Researcher: The surface this nanobody covers is one side of a helix, with a neighbouring strand and loops, on a KTSC domain-containing protein from Ferrovibrio.

The target, which may be a single domain of that protein, is: MALTKLVMNPVKSSNLSAVGYDPESKTMRVEFNGGARHDYSGITPEQFTDFMSAESKGKHFHKNFRSRSSKPVRDTD

The starting nanobody is: EVQLVESGGGLVQAGGSLRLSCVASGITLGDNLHAWYRQPPGNERDWVATILRAQTYYADSVKGRFTVSRDNAKNTLYLQMNSLEPEDTATYYCWDSENNIWGQGTLVTVSS

In silico complex, binder last:
């Protein structure tokens, strides 16, 4: 499955720059400051919404997603 | 002052429809992430639907029956609820992610 055209939504965070989500594949893509992107699988639409509602997206990400398996994205370096 | 005000709730028979409105003041809704949540009597607040730009997402329990939309000319978020069931009875809240602001809620009661 190719996620090269996933829409990325800017976020305000000291660590993160943008987040995108594809409900069909349940894949969340996170862009870090500096431009690196990682894909996280098994993310429900509710988890994406909760993440985007968090007061600190960096802390929310660290607690809930950082330790999950992820795939580096190489299509837009 | 930033404010969200829900309206359109009420008593409706099962199988019926309601359209909830959420009017924003003090901000422009724009393309930001907005969501509807609901709190059934005596239960936790549950996620219902999310709109982000042109993208929409729904809880499994409401897919195919509910539609979230936004009218930026009226600065208003909508939730169209069709084929209502008694389990849809709840207080419905709209939410703006950028300012982390909730409305006061509007009660929907679905009778059989």
């Amino acid at each position: 499955m190719a996620l090269t055209k996933l829409v990325m939504n800017p976020v305000k965070s000291s660590n993160l720059s943008a987040v995108g989500y594809d409900p069909e594949s349940k894949t969340m893509r996170v862009e870090f400051n500096g431009g690196a992107r990682h894909d996280y699988s098994g993310i429900t639409p509710e988890q994406f919404t909760d993440f985007m509602s968090a007061e600190s997206k960096g802390k929310h990400f660290h607690k809930n997603f950082r330790s999950r398996s992820s795939k580096p994205v190489r299509d837009t370096d | 002052e930033v404010q969200l005000v829900e309206s359109g709730g009420g008593l409706v028979q099962a199988g019926g429809s309601l359209r909830l409105s959420c009017v924003a003041s003090g901000i422009t809704l724009g393309d930001n992430l907005h969501a509807w949540y609901r709190q059934p009597p005596g239960n936790e607040r549950d996620w219902v639907a999310t709109i982000l730009r042109a993208q929409t997402y729904y809880a499994d329990s409401v897919k195919g029956r509910f539609t979230v939309s936004r009218d930026n000319a009226k600065n208003t978020l909508y939730l169209q609820m069709n084929s209502l069931e008694p389990e849809d009875t709840a207080t419905y809240y709209c939410w703006d992610s950028e300012n982390n602001i909730w409305g006061q809620g509007t009660l929907v009661t679905v009778s059989s």

How do they fit together?

Modeller: Every structure and outcome here is a prediction, with no measurement behind it. Numbering runs sequentially along each chain, without an antibody scheme.

On the target's helix, the binder's framework W47 lies against P45, E46 and T49. L33 in CDR1 meets M52, and W95 in CDR3 meets S53. CDR2 supplies the rest: T50 and R53 hydrogen-bond to the target's T49 and N9, L52 rests against N9 and F48, Q55 against V7, and Y57 against Y21, P23 and F48.

Each variant is compared with the template, meaning the best design so far. Edits are always to the binder.

Researcher: What does E98Q do in CDR3?

Modeller: It ranks lower, so E98 stays. The glutamate has no lasting contact with the target, yet with a neutral glutamine the complex cannot be placed reliably. The contacts do not explain why.

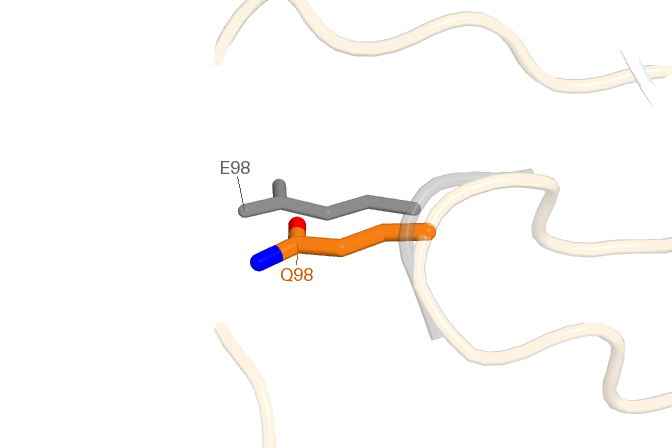
E98Q has no target residue near enough to draw; close-ups show old side chains in gray, new ones in orange and target residues in blue. Here and below, any dashes link polar atoms that lie close in one sampled model; the text follows the consensus of the predictions, so the two can differ.

Researcher: And next door, S97A?

Modeller: The modelled interface improves, and this variant becomes the template. Serine makes no consistent contact, whereas alanine settles against the target's S53. Dropping the hydroxyl probably lets a small side chain approach the helix without burying an unpaired polar group.

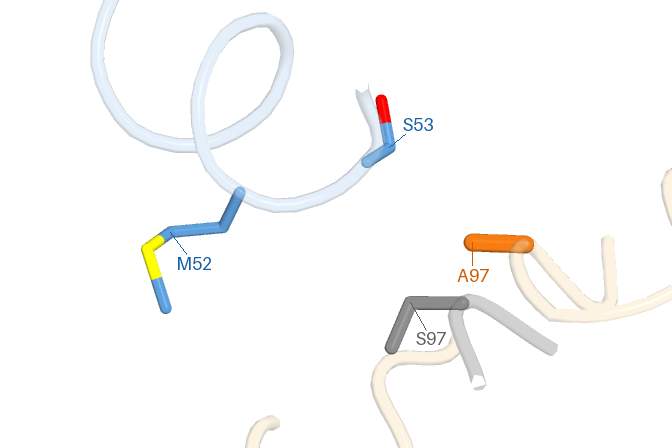
S97A is shown with the target's M52 and S53.

Researcher: How does Y57L fare in CDR2?

Modeller: It is predicted to bind worse, and the template is unchanged. Leucine keeps the tyrosine's contacts with the target's Y21, P23 and F48 and adds P45. Nearby, the binder's Q55 gains a hydrogen bond to the Y21 backbone but gives up V7 and a hydrogen bond to N9, while R53 stops resting against N9. That looser hold on the target's loop may outweigh the gains.

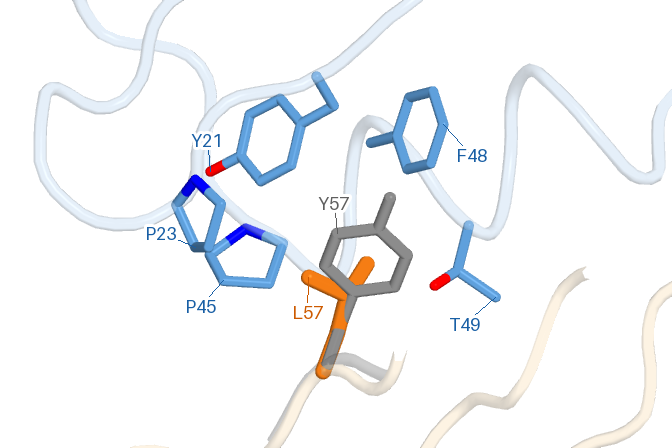
Y57L is shown with the target's Y21, P23, P45, F48 and T49.

Researcher: What about L52T, also in CDR2?

Modeller: It ranks far lower and is dropped. Leucine lies against the target's N9 and F48, but the shorter, more polar threonine holds neither. The binder shifts, with L33 reaching F48 and Y37 meeting T49 and D50, while R53 loses N9 and Q55 loses V7. Nonpolar bulk at 52 seems to help seat CDR2.

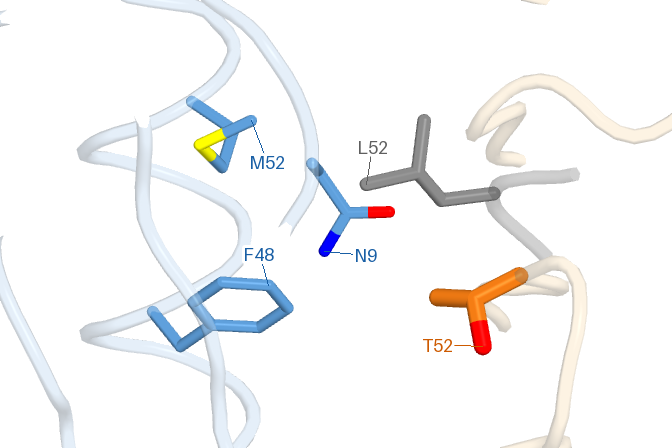
L52T is shown with the target's N9, F48 and M52.

Researcher: What happens with Y57I?

Modeller: This variant is far inferior by the score. The tyrosine's fit against the target's Y21, P23 and F48 gives way to an uncertain binding position. Isoleucine branches closer to the backbone than leucine or tyrosine does, which may be awkward here.

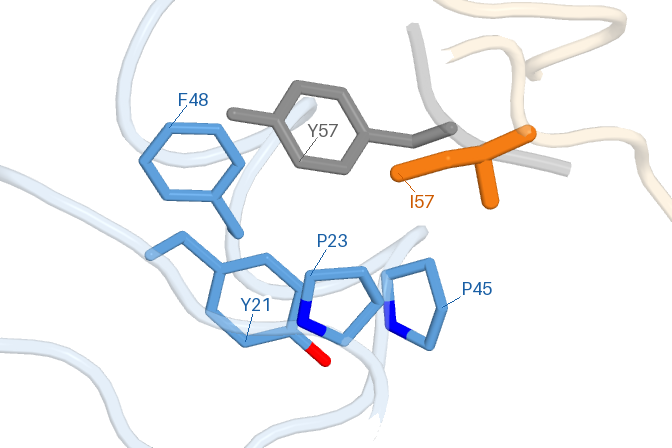
Y57I is shown with the target's Y21, P23, P45 and F48.

Researcher: And the CDR2 pair Y57N/Y58F?

Modeller: The modelled interface deteriorates sharply, and no dependable arrangement emerges. Asparagine puts a small polar group where tyrosine met the target's Y21, P23 and F48. Phenylalanine removes the hydroxyl from Y58, which only grazes the target's P45. The first looks more disruptive, but the pair cannot separate them.

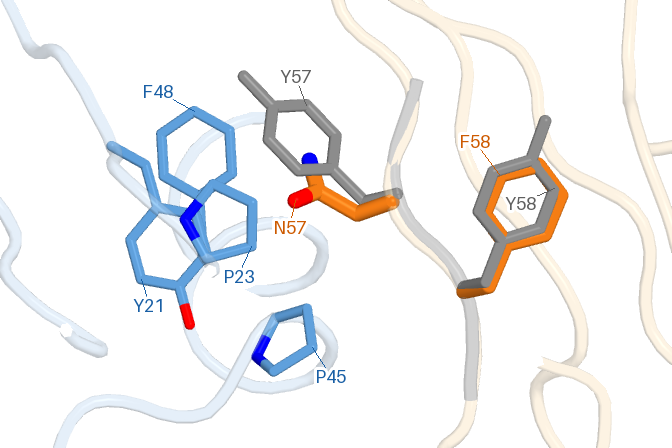
Y57N/Y58F, laid onto the earlier design's pose, is shown with the target's Y21, P23, P45 and F48.

Researcher: What comes of L52S/A97V?

Modeller: It is predicted to bind much worse, with no clear placement on the target. Serine takes away the bulk that met the target's N9 and F48, and valine enlarges the side chain facing S53. L52T makes the serine a plausible cause, though crowding at 97 could contribute.

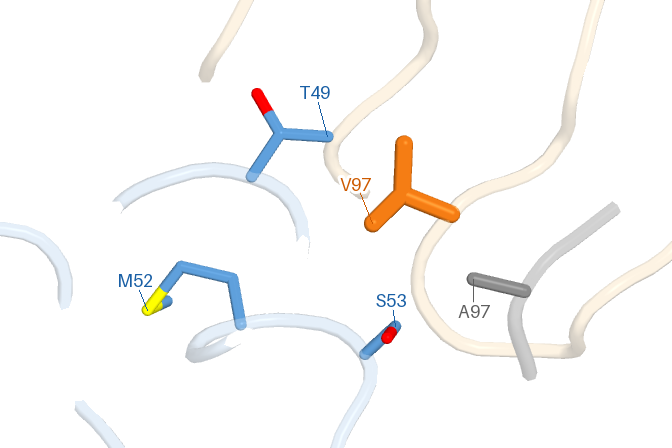
A97V is shown with the target's T49, M52 and S53.

Researcher: How about T50V/Y58N?

Modeller: Together they are predicted to be very harmful, and the binder's position becomes doubtful. T50 both touches and hydrogen-bonds to the target's T49. Valine has nearly the same shape but lacks the hydroxyl for that bond. Asparagine also removes the Y58 ring from beside the target's P45, so either edit could be responsible.

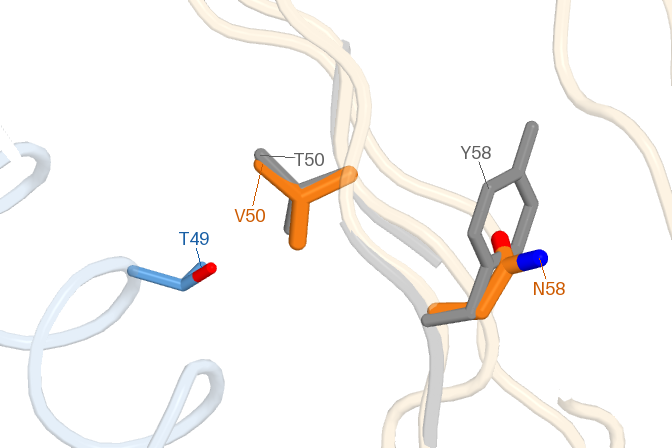
T50V/Y58N, laid onto the earlier design's pose, is shown with the target's T49.

Researcher: And R53L/Y58N?

Modeller: That ranks far below the template. Leucine loses the arginine's hydrogen bond and close fit to the target's N9, and neither new side chain holds a contact. The binder slides much as with L52T: L33 reaches F48 and Y37 meets T49 and D50, while L52 leaves N9 and Q55 leaves both V7 and N9. Y58N is shared with the previous variant, which raises suspicion without isolating it.

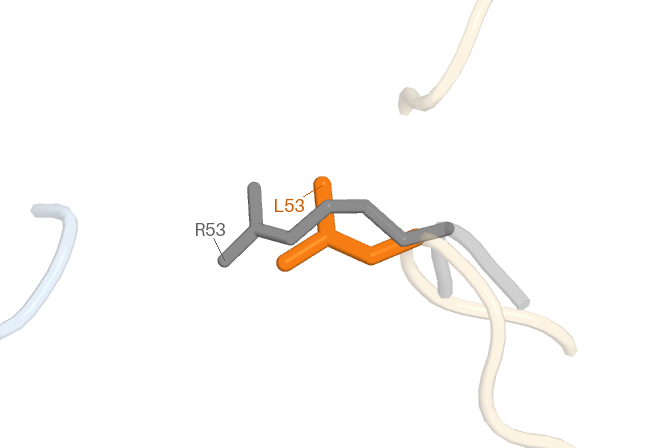
R53L is shown with the old binder laid onto the new pose and no target residue near enough to draw.

Researcher: What does R53V do alone?

Modeller: It is predicted to be harmless, ranking about level, and the template keeps R53. Valine loses both the hydrogen bond and the packing with the target's N9, so those appear dispensable. Losing them is therefore unlikely to explain R53L/Y58N by itself.

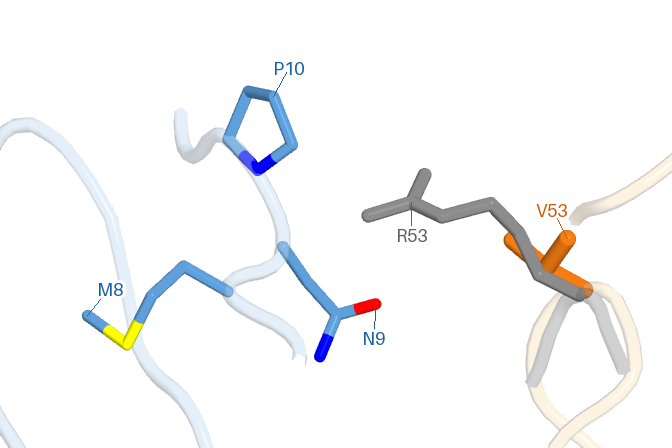
R53V is shown with the target's M8, N9 and P10.

Researcher: What about Y57L/N100K?

Modeller: It is far superior by the score and becomes the template, with A97 retained. Leucine again adds the target's P45 to Y21, P23 and F48. The binder's Q55 again trades V7 and N9 for the Y21 backbone, and R53 loses its packing against N9. In CDR3, N100 had no regular contact, whereas lysine brushes the target's S53, A54 and E55. The binder's W95 also gains a hydrogen bond to S53.

Since Y57L alone ranks lower, N100K appears to make the difference, either itself or in concert with leucine. Its positive charge may suit the acidic E55, but no salt bridge is seen, and such light contact hardly explains so large a gain.

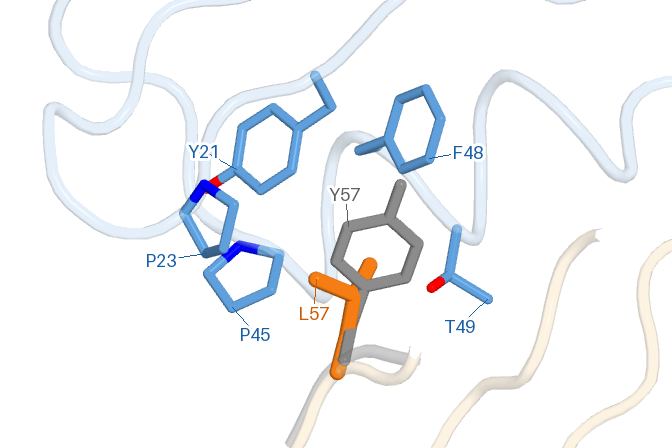
Y57L is shown with the target's Y21, P23, P45, F48 and T49.

Researcher: On that template, how does L52I do?

Modeller: The ranking is essentially unchanged, and L52 stays. Isoleucine keeps the contact with the target's N9 and loses F48. Set beside threonine, this suggests that a nonpolar side chain of leucine's size matters more than touching F48 itself.

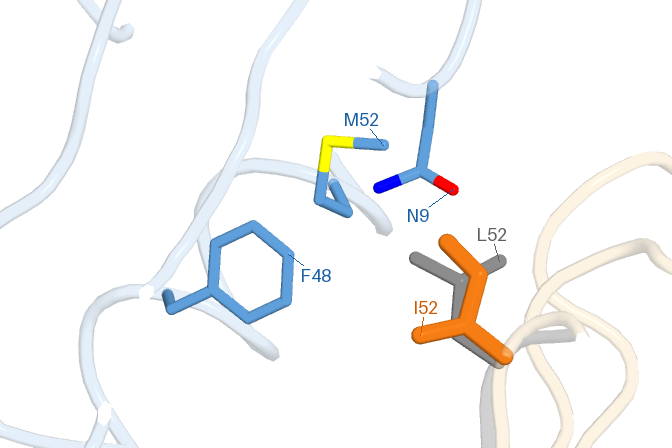
L52I is shown with the target's N9, F48 and M52.

Researcher: And T50L?

Modeller: Predicted binding is much worse. Leucine still touches the target's T49 and adds F48, but it cannot make threonine's hydrogen bond to T49. The extra nonpolar contact apparently fails to repay the lost bond, the added bulk, or both.

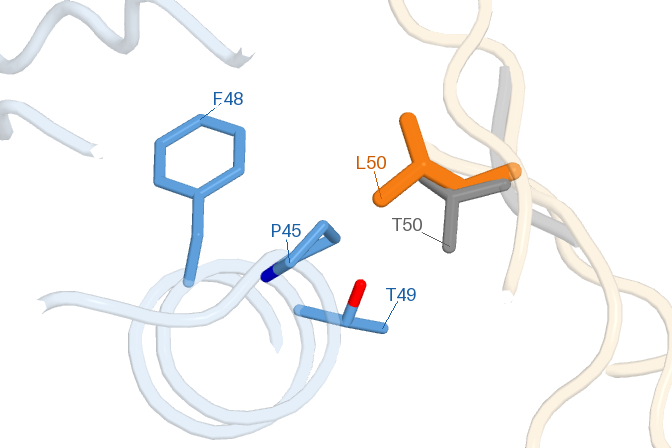
T50L is shown with the target's P45, F48 and T49.

Researcher: What does L33D do in CDR1?

Modeller: The modelled interface deteriorates greatly, leaving no trustworthy position for the binder. Leucine lies against the target's T49 and M52. Aspartate offers less nonpolar surface and brings a charge that would probably be costly to bury beside methionine.

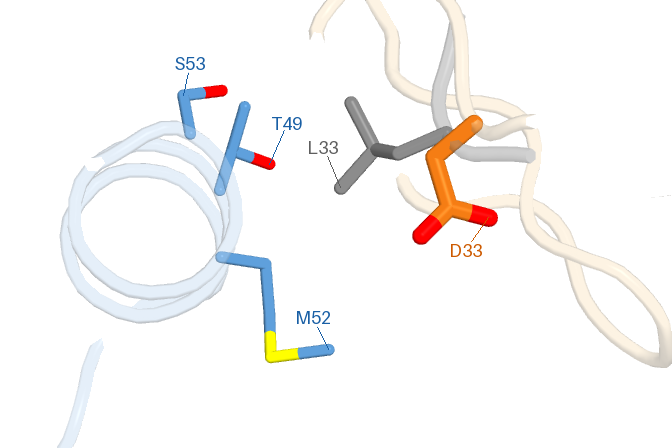
L33D, laid onto the earlier design's pose, is shown with the target's T49, M52 and S53.

Researcher: How does T50Y compare?

Modeller: It ranks much lower, and the complex is no longer predicted with confidence. Tyrosine has a hydroxyl, but at the far end of a large ring. It probably cannot fit where threonine touches and bonds to the target's T49.

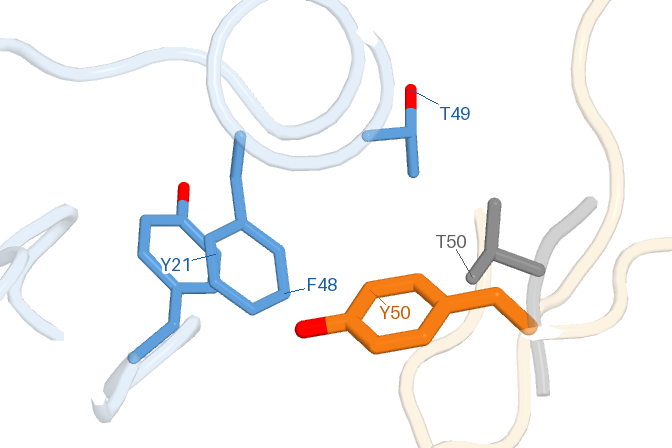
T50Y is shown with the target's Y21, F48 and T49.

Researcher: And L52R?

Modeller: That edit is predicted to be strongly harmful. The binder adopts a different pose, in which arginine touches the target's T49 and forms a salt bridge with D50, abandoning leucine's N9 and F48. A long, charged side chain seems ill suited to the original site, and the new bridge does not compensate.

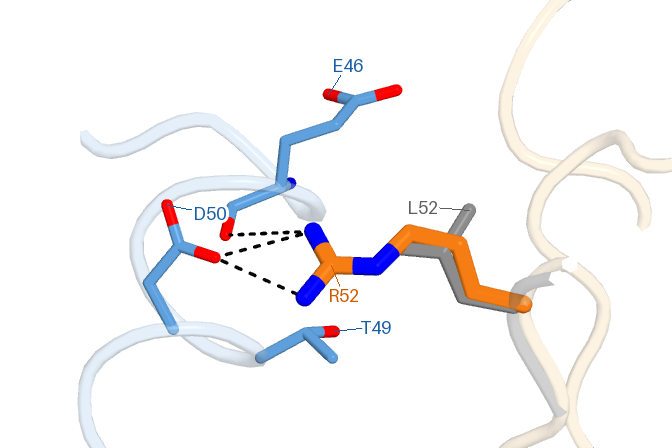
L52R is shown with the target's E46, T49 and D50, with the old binder laid onto the new pose.

Researcher: What about L57F?

Modeller: It is inferior by the score, so leucine stays. Both side chains meet the target's Y21, P23, P45 and F48, which leaves the difference unexplained by contacts. The rigid ring may simply fit less comfortably in this template.

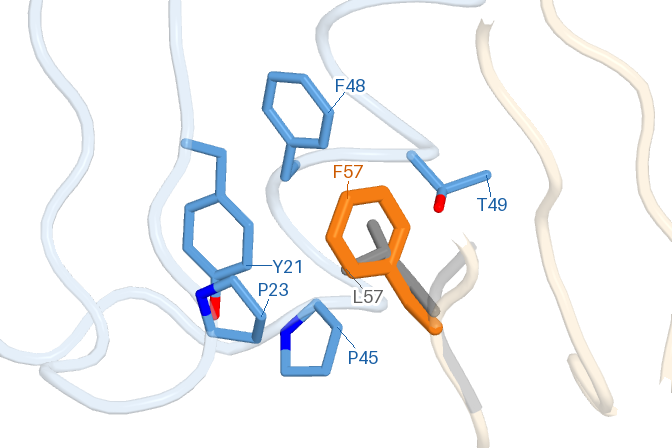
L57F is shown with the target's Y21, P23, P45, F48 and T49.

Researcher: And T50S/L57W?

Modeller: The pair ranks far lower and is not kept. Serine preserves the hydrogen bond to the target's T49 but loses threonine's packing there. Tryptophan keeps P23, P45 and F48, loses Y21, and hydrogen-bonds to T49 and the P45 backbone. The binder's L52 also loses F48. The added bonds may not offset a poorer fit, though neither edit is isolated.

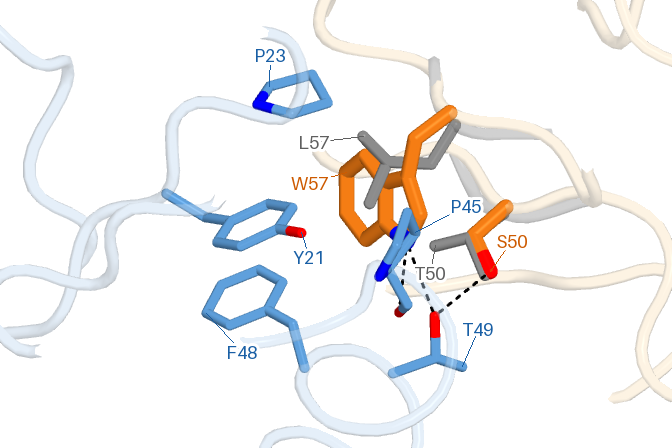
T50S/L57W is shown with the target's Y21, P23, P45, F48 and T49.

Researcher: Which design is best overall?

Modeller: The one carrying Y57L/S97A/N100K. It ranks far above the start, and its interface is predicted with confidence.

Its sequence is: EVQLVESGGGLVQAGGSLRLSCVASGITLGDNLHAWYRQPPGNERDWVATILRAQTLYADSVKGRFTVSRDNAKNTLYLQMNSLEPEDTATYYCWDAENKIWGQGTLVTVSS

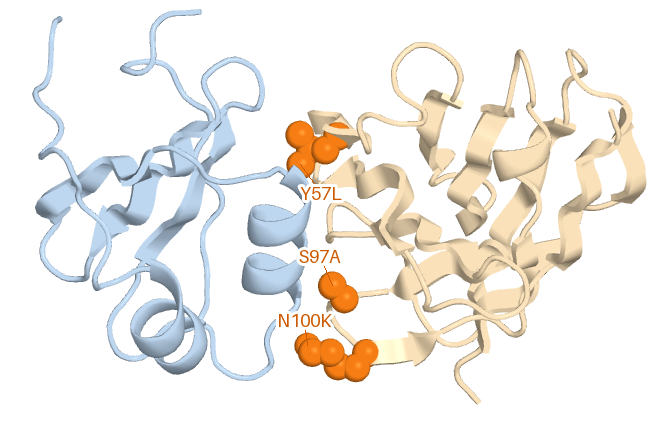
The whole final complex shows the target in pale blue, the binder in pale orange and the side chains that differ from the start as orange spheres.

Researcher: What does this target want from a binder?

Modeller: The predictions favor a close, largely nonpolar fit along the helix from P45 to S53, extending to Y21, P23 and N9. On the binder, that means leucine at 33 against the target's M52, and leucine or isoleucine at 52 beside N9. Position 50 does best with threonine, which is compact and both touches and hydrogen-bonds to T49. W47 and W95 contact the helix from the start, though neither is varied.

Near the target's S53, the predictions favor alanine at binder position 97 and lysine at 100, the latter seen only alongside L57. With that lysine, leucine beats phenylalanine in the Y21, P23 and F48 patch; without it, tyrosine beats leucine. R53 can give way to valine, while E98 is better retained, and Y58 is safest left alone.

The changes to avoid are a negative charge at 33, small polar residues or arginine at 52, bulk at 50 and isoleucine at 57. An added hydrogen bond or salt bridge is not enough for better predicted binding when the surrounding fit is disturbed.